Researcher: The target is the pyocin activator protein PrtN from Vibrio: MRQIKSSLTFQLLLEQHNGQVLVPLSVICQDYLGVCYRVARRHYLEGKLRVPVIAMGHGQKAPLMVHIEDLAMYVDGERR

The starting antibody Fv, numbered sequentially along each chain, is: VH: QVQLVQSGAEVKKPGSSVKVSCKASGGDVSLYGIHWVRQAPGQGLEYLGYIQPYYDYTNYNEKFKGRVTITADKSTSTAYMELSSLRSEDTAVYYCARGGGDDPGASIDYWGQGTMVTVSS VL: DVVMTQSPLSLPVTLGQPASISCRSSQSFEAGNGNSLFYWFQQRPGQSPRRLIYKISNRVSGVPDRFSGSGSGTDFTLKISRVEAEDVGVYYCMQKLESQRTFGQGTKLEIK

Computed backbone of the complex, before any changes:
Amino acid sequence: MRQIKSSLTFQLLLEQHNGQVLVPLSVICQDYLGVCYRVARRHYLEGKLRVPVIAMGHGQKAPLMVHIEDLAMYVDGERR
Amino acid sequence: QVQLVQSGAEVKKPGSSVKVSCKASGGDVSLYGIHWVRQAPGQGLEYLGYIQPYYDYTNYNEKFKGRVTITADKSTSTAYMELSSLRSEDTAVYYCARGGGDDPGASIDYWGQGTMVTVSS
Amino acid sequence: DVVMTQSPLSLPVTLGQPASISCRSSQSFEAGNGNSLFYWFQQRPGQSPRRLIYKISNRVSGVPDRFSGSGSGTDFTLKISRVEAEDVGVYYCMQKLESQRTFGQGTKLEIK
């Protein structure tokens, strides 16, 4: 945790999202996962998504969110 | 619902400092940036900077040359903006703002009522 | 230093008619990475500002669909398809470029 918050990727992502810590999967799926939201949501439901996702609330319509630290770790991992 | 309540109006002398508070309620405010914007009488908006309280991360408008300091007290859900070496040009309404939860790429969704700061001899 | 120039500065409009507000940035918006974002804000008389548009064309939740944003490069436009009485106020563009945020000088929309 401490290491990720000092990373350049984390700082750029935090600034890109105006200091917001939880980002909807729908916003980041195309640019960072290379798929549209429908596909990203299907991969999540099938347990295939490579970034951790938080469902905010209950039911089928619960917003799917990604923590900014997890997104930064995913991005840094893909660069290697 | 999210509500931002700011401290009351202040009258200050040139060369002094002012510290405006912004108390946030409704939800976990530490998950959002708290932004500061000012508006001189009859003028447009000017951005000052923001803090992300969870990380204690700040970003400031370069124009203020270290005169602005933004802090937060997570235990009281309160952010503060301090502007030092006040000049008459700093007379303005100062607003705090927080981004909404619907659209994470969206900035500055909820605004405080504004705090009038008058810098006068 | 980014300069955001709005036109017109004063915009009298007849109720029910369209309105268009332009904003020009002194520096080009760089596409493709989200480091430069473009926003529109509204300030009704006696009220705090509120955000209308983010990322050039996306409406904030609760903003009526008569508001639309467009543009690219250095030129951006806010349109109101049918002006209503509640739309009176000052409209500001804002650009975020390399973590710096700059507002335009504002456009005052009035009903004729």

Modeller: Nothing here is measured; all structures and effects on binding are computed predictions.

Researcher: How does the first trial, heavy Y55E with light G34D, compare with the start?

Modeller: It ranks lower. Heavy Y55 in CDR-H2 lies against target K5, F10 and E69 and hydrogen-bonds to E69, while light G34 in CDR-L1 only grazes target Q16. The variant has no reliable pose, but glutamate plausibly sacrifices the ring's packing and repels E69.

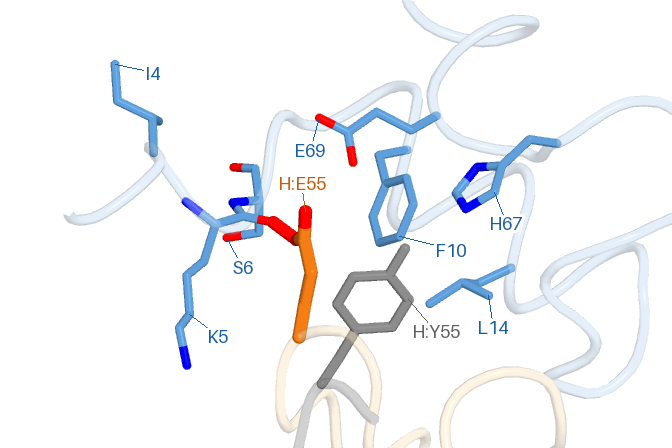
Heavy Y55E is shown near target K5, F10 and E69, with the old side chain gray, the new one orange and target residues blue. In every panel, a dashed line is a polar contact in that particular model; the text follows the consensus of the predictions, so the two can differ.

Researcher: What about heavy P104E and A106D in CDR-H3?

Modeller: The pair is predicted to bind more weakly than the start. Heavy P104 brushes target V27, and heavy A106 has no consistent partner. The variant cannot be placed confidently, though two added carboxylates may suit this largely nonpolar patch poorly.

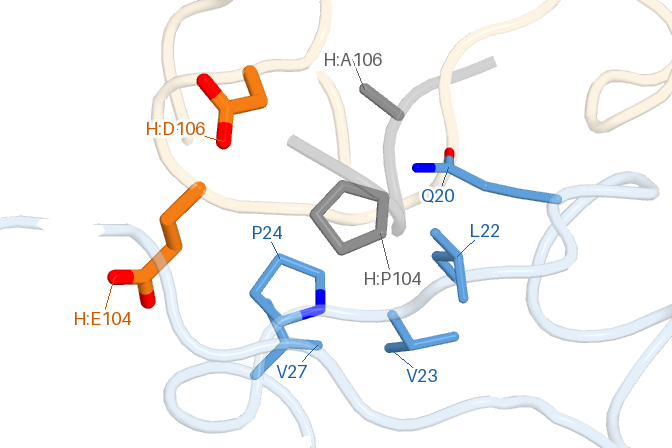
Heavy P104E and A106D are laid onto the earlier pose beside target L22, P24 and V27.

Researcher: And heavy H35N and D102V with light R101Y?

Modeller: That combination ranks lower. Heavy H35 in CDR-H1 hydrogen-bonds to the backbone of target N18, and light R101 in CDR-L3 bonds to N18 and forms a salt bridge with target E15. Heavy D102 has no stable contact. The new arrangement is uncertain, but tyrosine cannot replace arginine's positive charge.

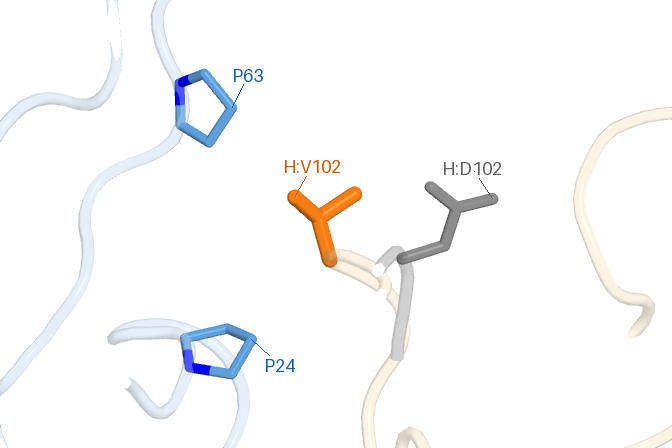
Heavy D102V is shown with target P24 and P63.

Researcher: What happens with heavy Y50H, light Y39Q and light K96H?

Modeller: Binding is predicted to be far weaker. Heavy Y50 hydrogen-bonds to target E15, light Y39 to target N18, and light K96 to N18 and the backbone of target E15 and Q16. No dependable pose emerges; the shorter replacements may be unable to span this polar network.

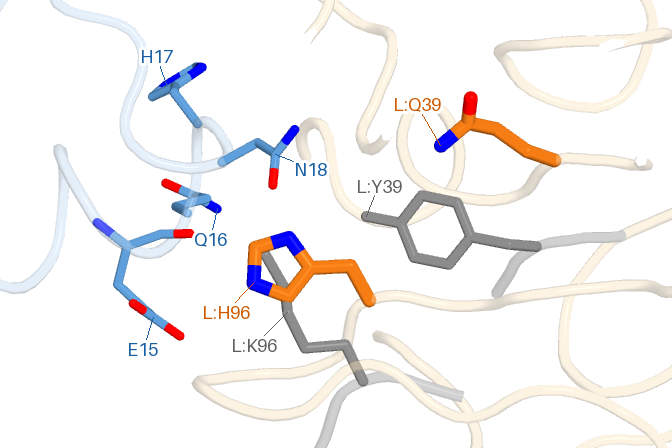
Light K96H and Y39Q appear with target E15, Q16 and N18.

Researcher: How do heavy G99L, heavy A106Q and light E98Q fare?

Modeller: They rank higher, giving the best design so far. None of the original residues has a steady partner. Now, in CDR-H3, heavy L99 grazes target N18 and heavy Q106 skims target Q20, L22, P24 and M65, while light Q98 stays unengaged. Heavy N59 gains a hydrogen bond to target E15 as light K96 loses its bond to that residue's backbone. Broader coverage by CDR-H3 may help, but no single mutation can take the credit.

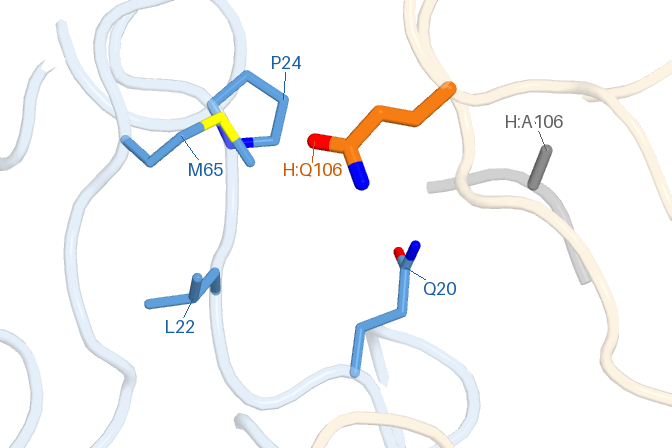
Heavy A106Q is shown with target Q20, L22, P24 and M65, the old binder laid onto the new pose.

Researcher: With those carried forward, what do heavy G101K and light S99K do?

Modeller: They are predicted to be damaging. Where glycine scarcely meets target Q20, heavy K101 hydrogen-bonds to it and rests against target P24 and M65. Light K99 keeps serine's contact with target E15 and adds a bond to target Q11. Although heavy Y32 loses its packing on Q20, contacts mostly grow, so they do not explain the result.

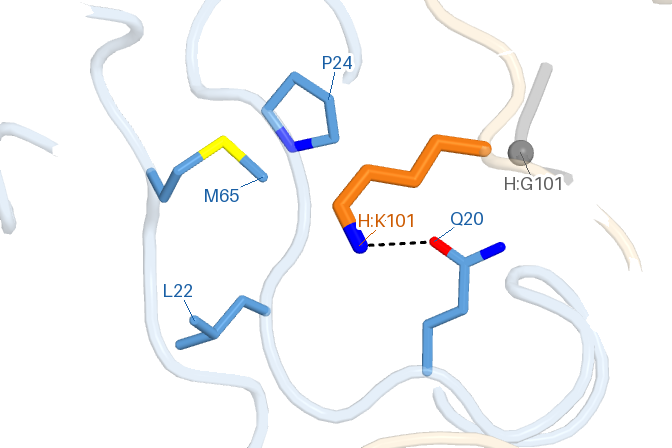
Heavy G101K is drawn with target Q20, P24 and M65.

Researcher: What about light E30V and A31D in CDR-L1?

Modeller: This trial ranks lower. Neither original residue engages the target; afterwards light V30 remains free and light D31 just reaches target Q16. CDR-H3 gains hydrogen bonds, but light Y39 loses its bond to target N18 and light K96 its bond to the Q16 backbone, possibly a poor exchange.

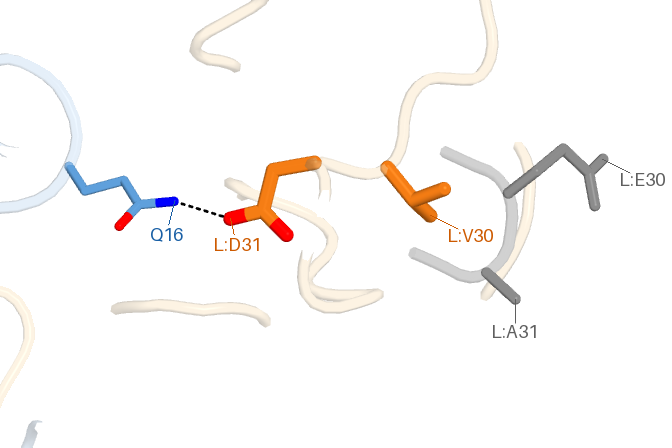
Light A31D and E30V appear with target Q16, the old binder laid onto the new pose.

Researcher: And heavy L31K with heavy Y50L?

Modeller: Weaker binding is predicted. In CDR-H1, heavy K31 retains the backbone hydrogen bond with target V21 but loses leucine's packing there. Heavy L50 lacks the hydroxyl for bonding to target E15 and hardly meets it, and light K96 loses its bond to target N18. Either mutation could be responsible.

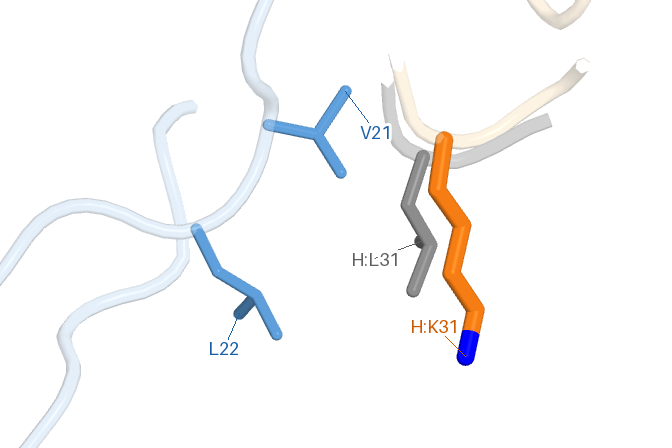
Heavy L31K is shown beside target V21 and L22.

Researcher: How about heavy L31M and Y32L?

Modeller: They rank below the best design so far. Heavy M31 still lies against target V21, but the backbone hydrogen bond disappears. Heavy L32 gives up tyrosine's packing on target Q20 and merely brushes target G19. Heavy R98 picks up Q20, apparently without making up for these and other lost contacts.

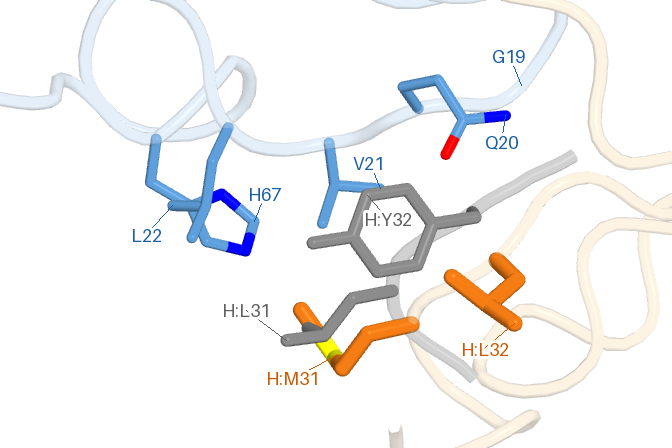
Heavy L31M and Y32L are drawn with target G19, Q20 and V21.

Researcher: What comes of heavy G105L with light L37Y?

Modeller: This design is predicted to bind more tightly, so both mutations are kept. Two previously unengaged positions join the interface: heavy L105 in CDR-H3 settles against target P24, and light Y37 in CDR-L1 against target Q16. Leucine suits proline's nonpolar ring, while tyrosine offers glutamine a broad face. Heavy Y55 and light K96 also gain hydrogen bonds, and either mutation may contribute.

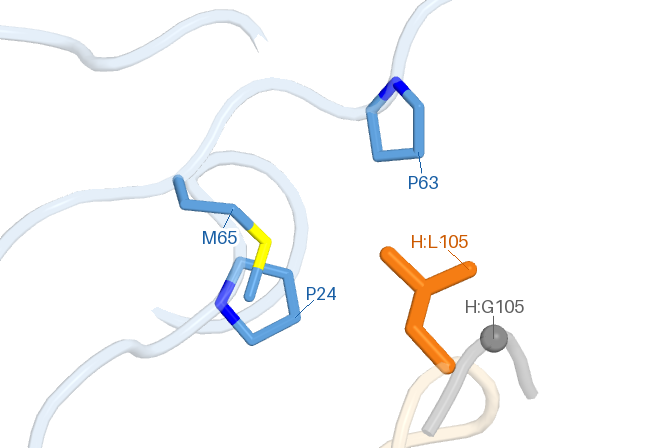
Heavy G105L appears with target P24, P63 and M65.

Researcher: On that design, what do heavy Y54L and light Q100P do?

Modeller: They are predicted to be advantageous and are carried forward. In CDR-H2, heavy Y54 only skims target E69, whereas leucine nestles against target V21, a plausible hydrophobic match. Light position 100 has no steady contact either way, though proline might stiffen CDR-L3. Heavy L99 now packs against target N18, while heavy Y50 loses its bond to target E15 and heavy Q106 sheds some packing.

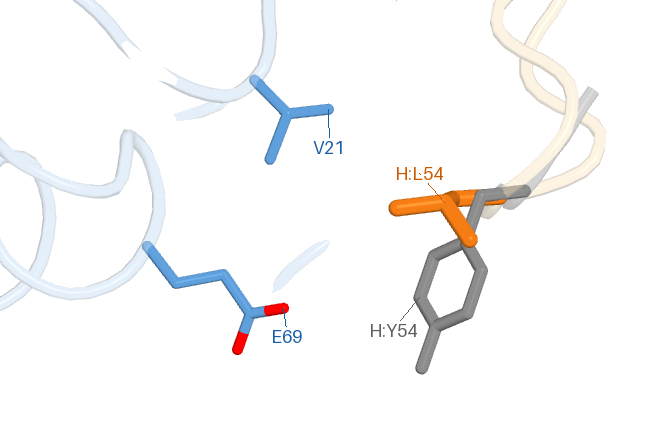
Heavy Y54L is shown with target V21 and E69.

Researcher: What about heavy G33L and D102M?

Modeller: The pair ranks far lower. Heavy G33 in CDR-H1 shares a backbone hydrogen bond with target G19, while heavy D102 only grazes target V27. The variant has no trustworthy pose. A likely reading is that leucine obstructs the close approach glycine allows, although the methionine's effect cannot be separated.

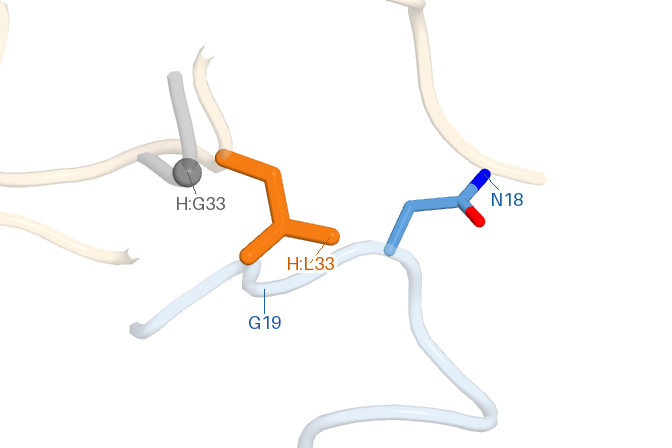
Heavy G33L is drawn beside target N18 and G19.

Researcher: And heavy Y50H with heavy L99H?

Modeller: These are predicted to weaken binding. Heavy H50 hydrogen-bonds to target E15, which the tyrosine by now only brushes, and heavy H99 meets target N18 as leucine does. However, the neighbouring heavy G100 loses its backbone bond to N18, which may outweigh the gains at E15.

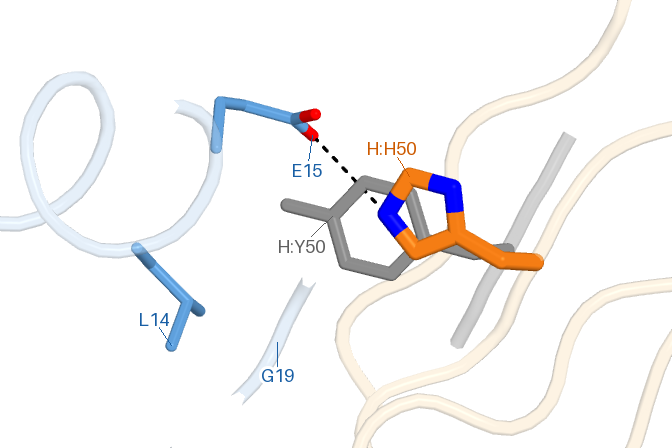
Heavy Y50H appears with target L14, E15 and G19.

Researcher: How do heavy Y55F, light Y37W and light R101Q fare?

Modeller: Together they rank lower. Heavy F55 packs more widely, adding target V21, H67 and I68, but loses the hydrogen bond to target E69. Light W37 stays against target Q16 without tyrosine's hydrogen bond. Light Q101 forfeits both the salt bridge to target E15 and the bond to target N18. Extra packing seems not to replace these polar links.

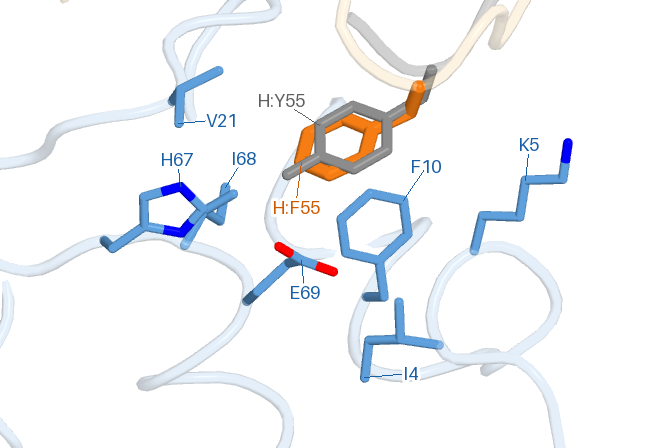
Heavy Y55F is shown among target F10, V21, H67 and E69.

Researcher: What about heavy S30K and I108K?

Modeller: They are predicted to be tolerated, ranking about the same, and are not kept. Heavy position 30 only grazes target V21 with either side chain, and heavy position 108 remains unengaged, which fits the lack of change.

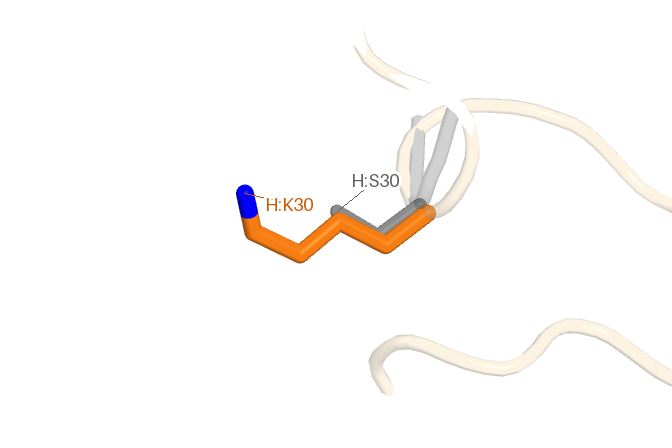
Heavy S30K is shown with no target residue close enough to draw.

Researcher: What follows from heavy Y55D and Q106S?

Modeller: The prediction is much weaker binding. Heavy Y55 lies against target F10 and bonds to target E69, while heavy Q106 now hydrogen-bonds to target Q20 and the backbone of target L22. The variant's placement is unresolved, but aspartate could repel E69, as suggested for glutamate, and serine may be too short to reach glutamine's partners.

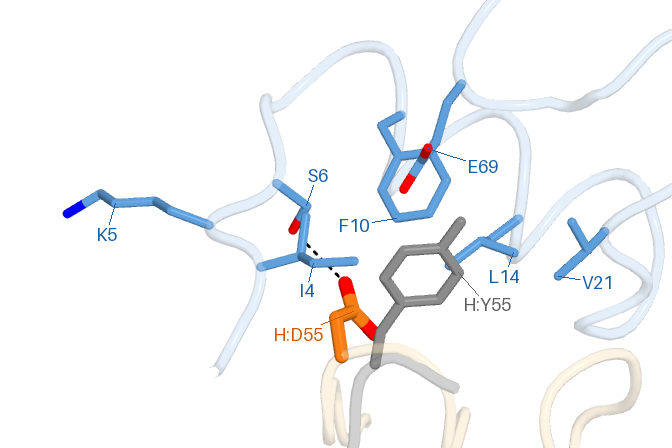
Heavy Y55D is drawn with target K5, F10 and E69.

Researcher: And heavy L31N, P53F and G101S?

Modeller: That trial ranks lower. Heavy N31 preserves both the backbone bond and the packing with target V21, heavy position 53 stays unengaged, and heavy S101 goes beyond glycine's faint contact to meet target H17 and Q20. Heavy L54 loses its packing on V21, perhaps because replacing the adjacent proline reshapes CDR-H2, but gains elsewhere leave the explanation uncertain.

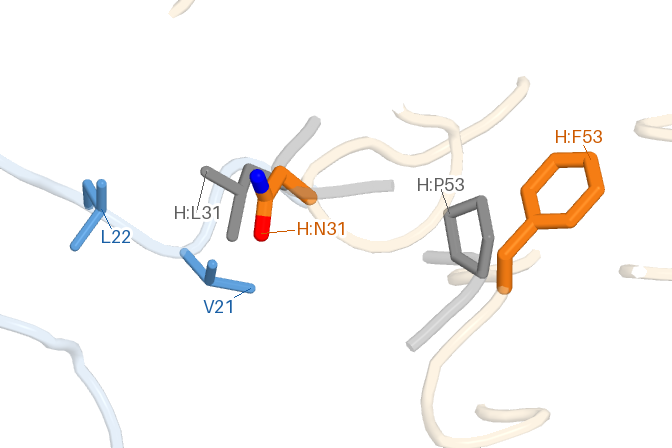
Heavy L31N and P53F appear with target V21 and L22.

Researcher: How about heavy L54V and L99I?

Modeller: The ranking is essentially unchanged, and neither is adopted. The shorter heavy V54 loses contact with target V21, while heavy I99 keeps leucine's packing on target N18. Light Y39 gains a hydrogen bond to N18, which may offset the loss.

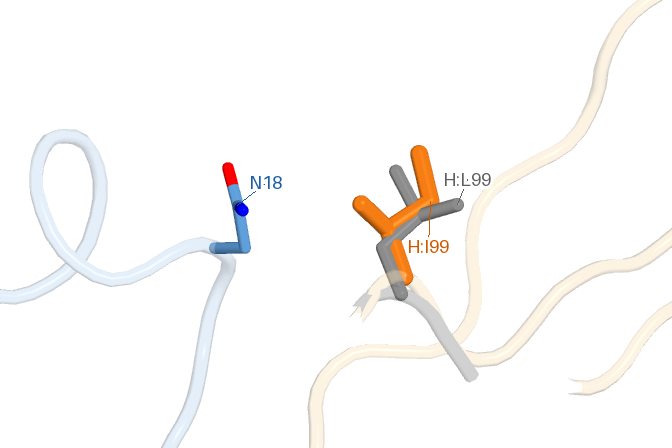
Heavy L99I is shown beside target N18.

Researcher: Which design is best overall?

Modeller: It carries heavy Y54L, G99L, G105L and A106Q with light L37Y, E98Q and Q100P. It ranks far higher than the start, and its predicted interface is moderately confident. Its sequence is: VH: QVQLVQSGAEVKKPGSSVKVSCKASGGDVSLYGIHWVRQAPGQGLEYLGYIQPLYDYTNYNEKFKGRVTITADKSTSTAYMELSSLRSEDTAVYYCARLGGDDPLQSIDYWGQGTMVTVSS VL: DVVMTQSPLSLPVTLGQPASISCRSSQSFEAGNGNSYFYWFQQRPGQSPRRLIYKISNRVSGVPDRFSGSGSGTDFTLKISRVEAEDVGVYYCMQKLQSPRTFGQGTKLEIK

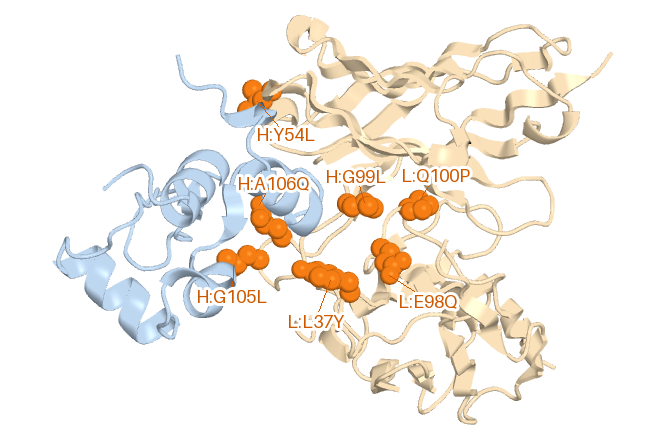
The final complex shows the target in pale blue and the binder in pale orange, with side chains that differ from the start as orange spheres.

Researcher: What does this target want from a binder?

Modeller: The predictions favor a close fit to the target loop from N18 to V21. Heavy L31 and G33 supply backbone hydrogen bonds, supported by heavy Y32, H35 and Q52. Nearby, long positive side chains at light 96 and 101 serve target E15, Q16 and N18. Tyrosines at heavy 55 and light 37 combine packing with hydrogen bonds to target E69 and Q16, respectively.

Around that core, the predictions favor leucines at heavy 54, 99 and 105 against target V21, N18 and P24, with valine and isoleucine tolerated together at the first two. Glutamine at heavy 106 reaches target Q20 and L22. They disfavor designs with acids at heavy 55, bulk at heavy 33, or shorter or uncharged replacements in the network around target E15 and N18. Because the mutations come in groups, each preference is an inference, and added contacts alone do not ensure a higher rank.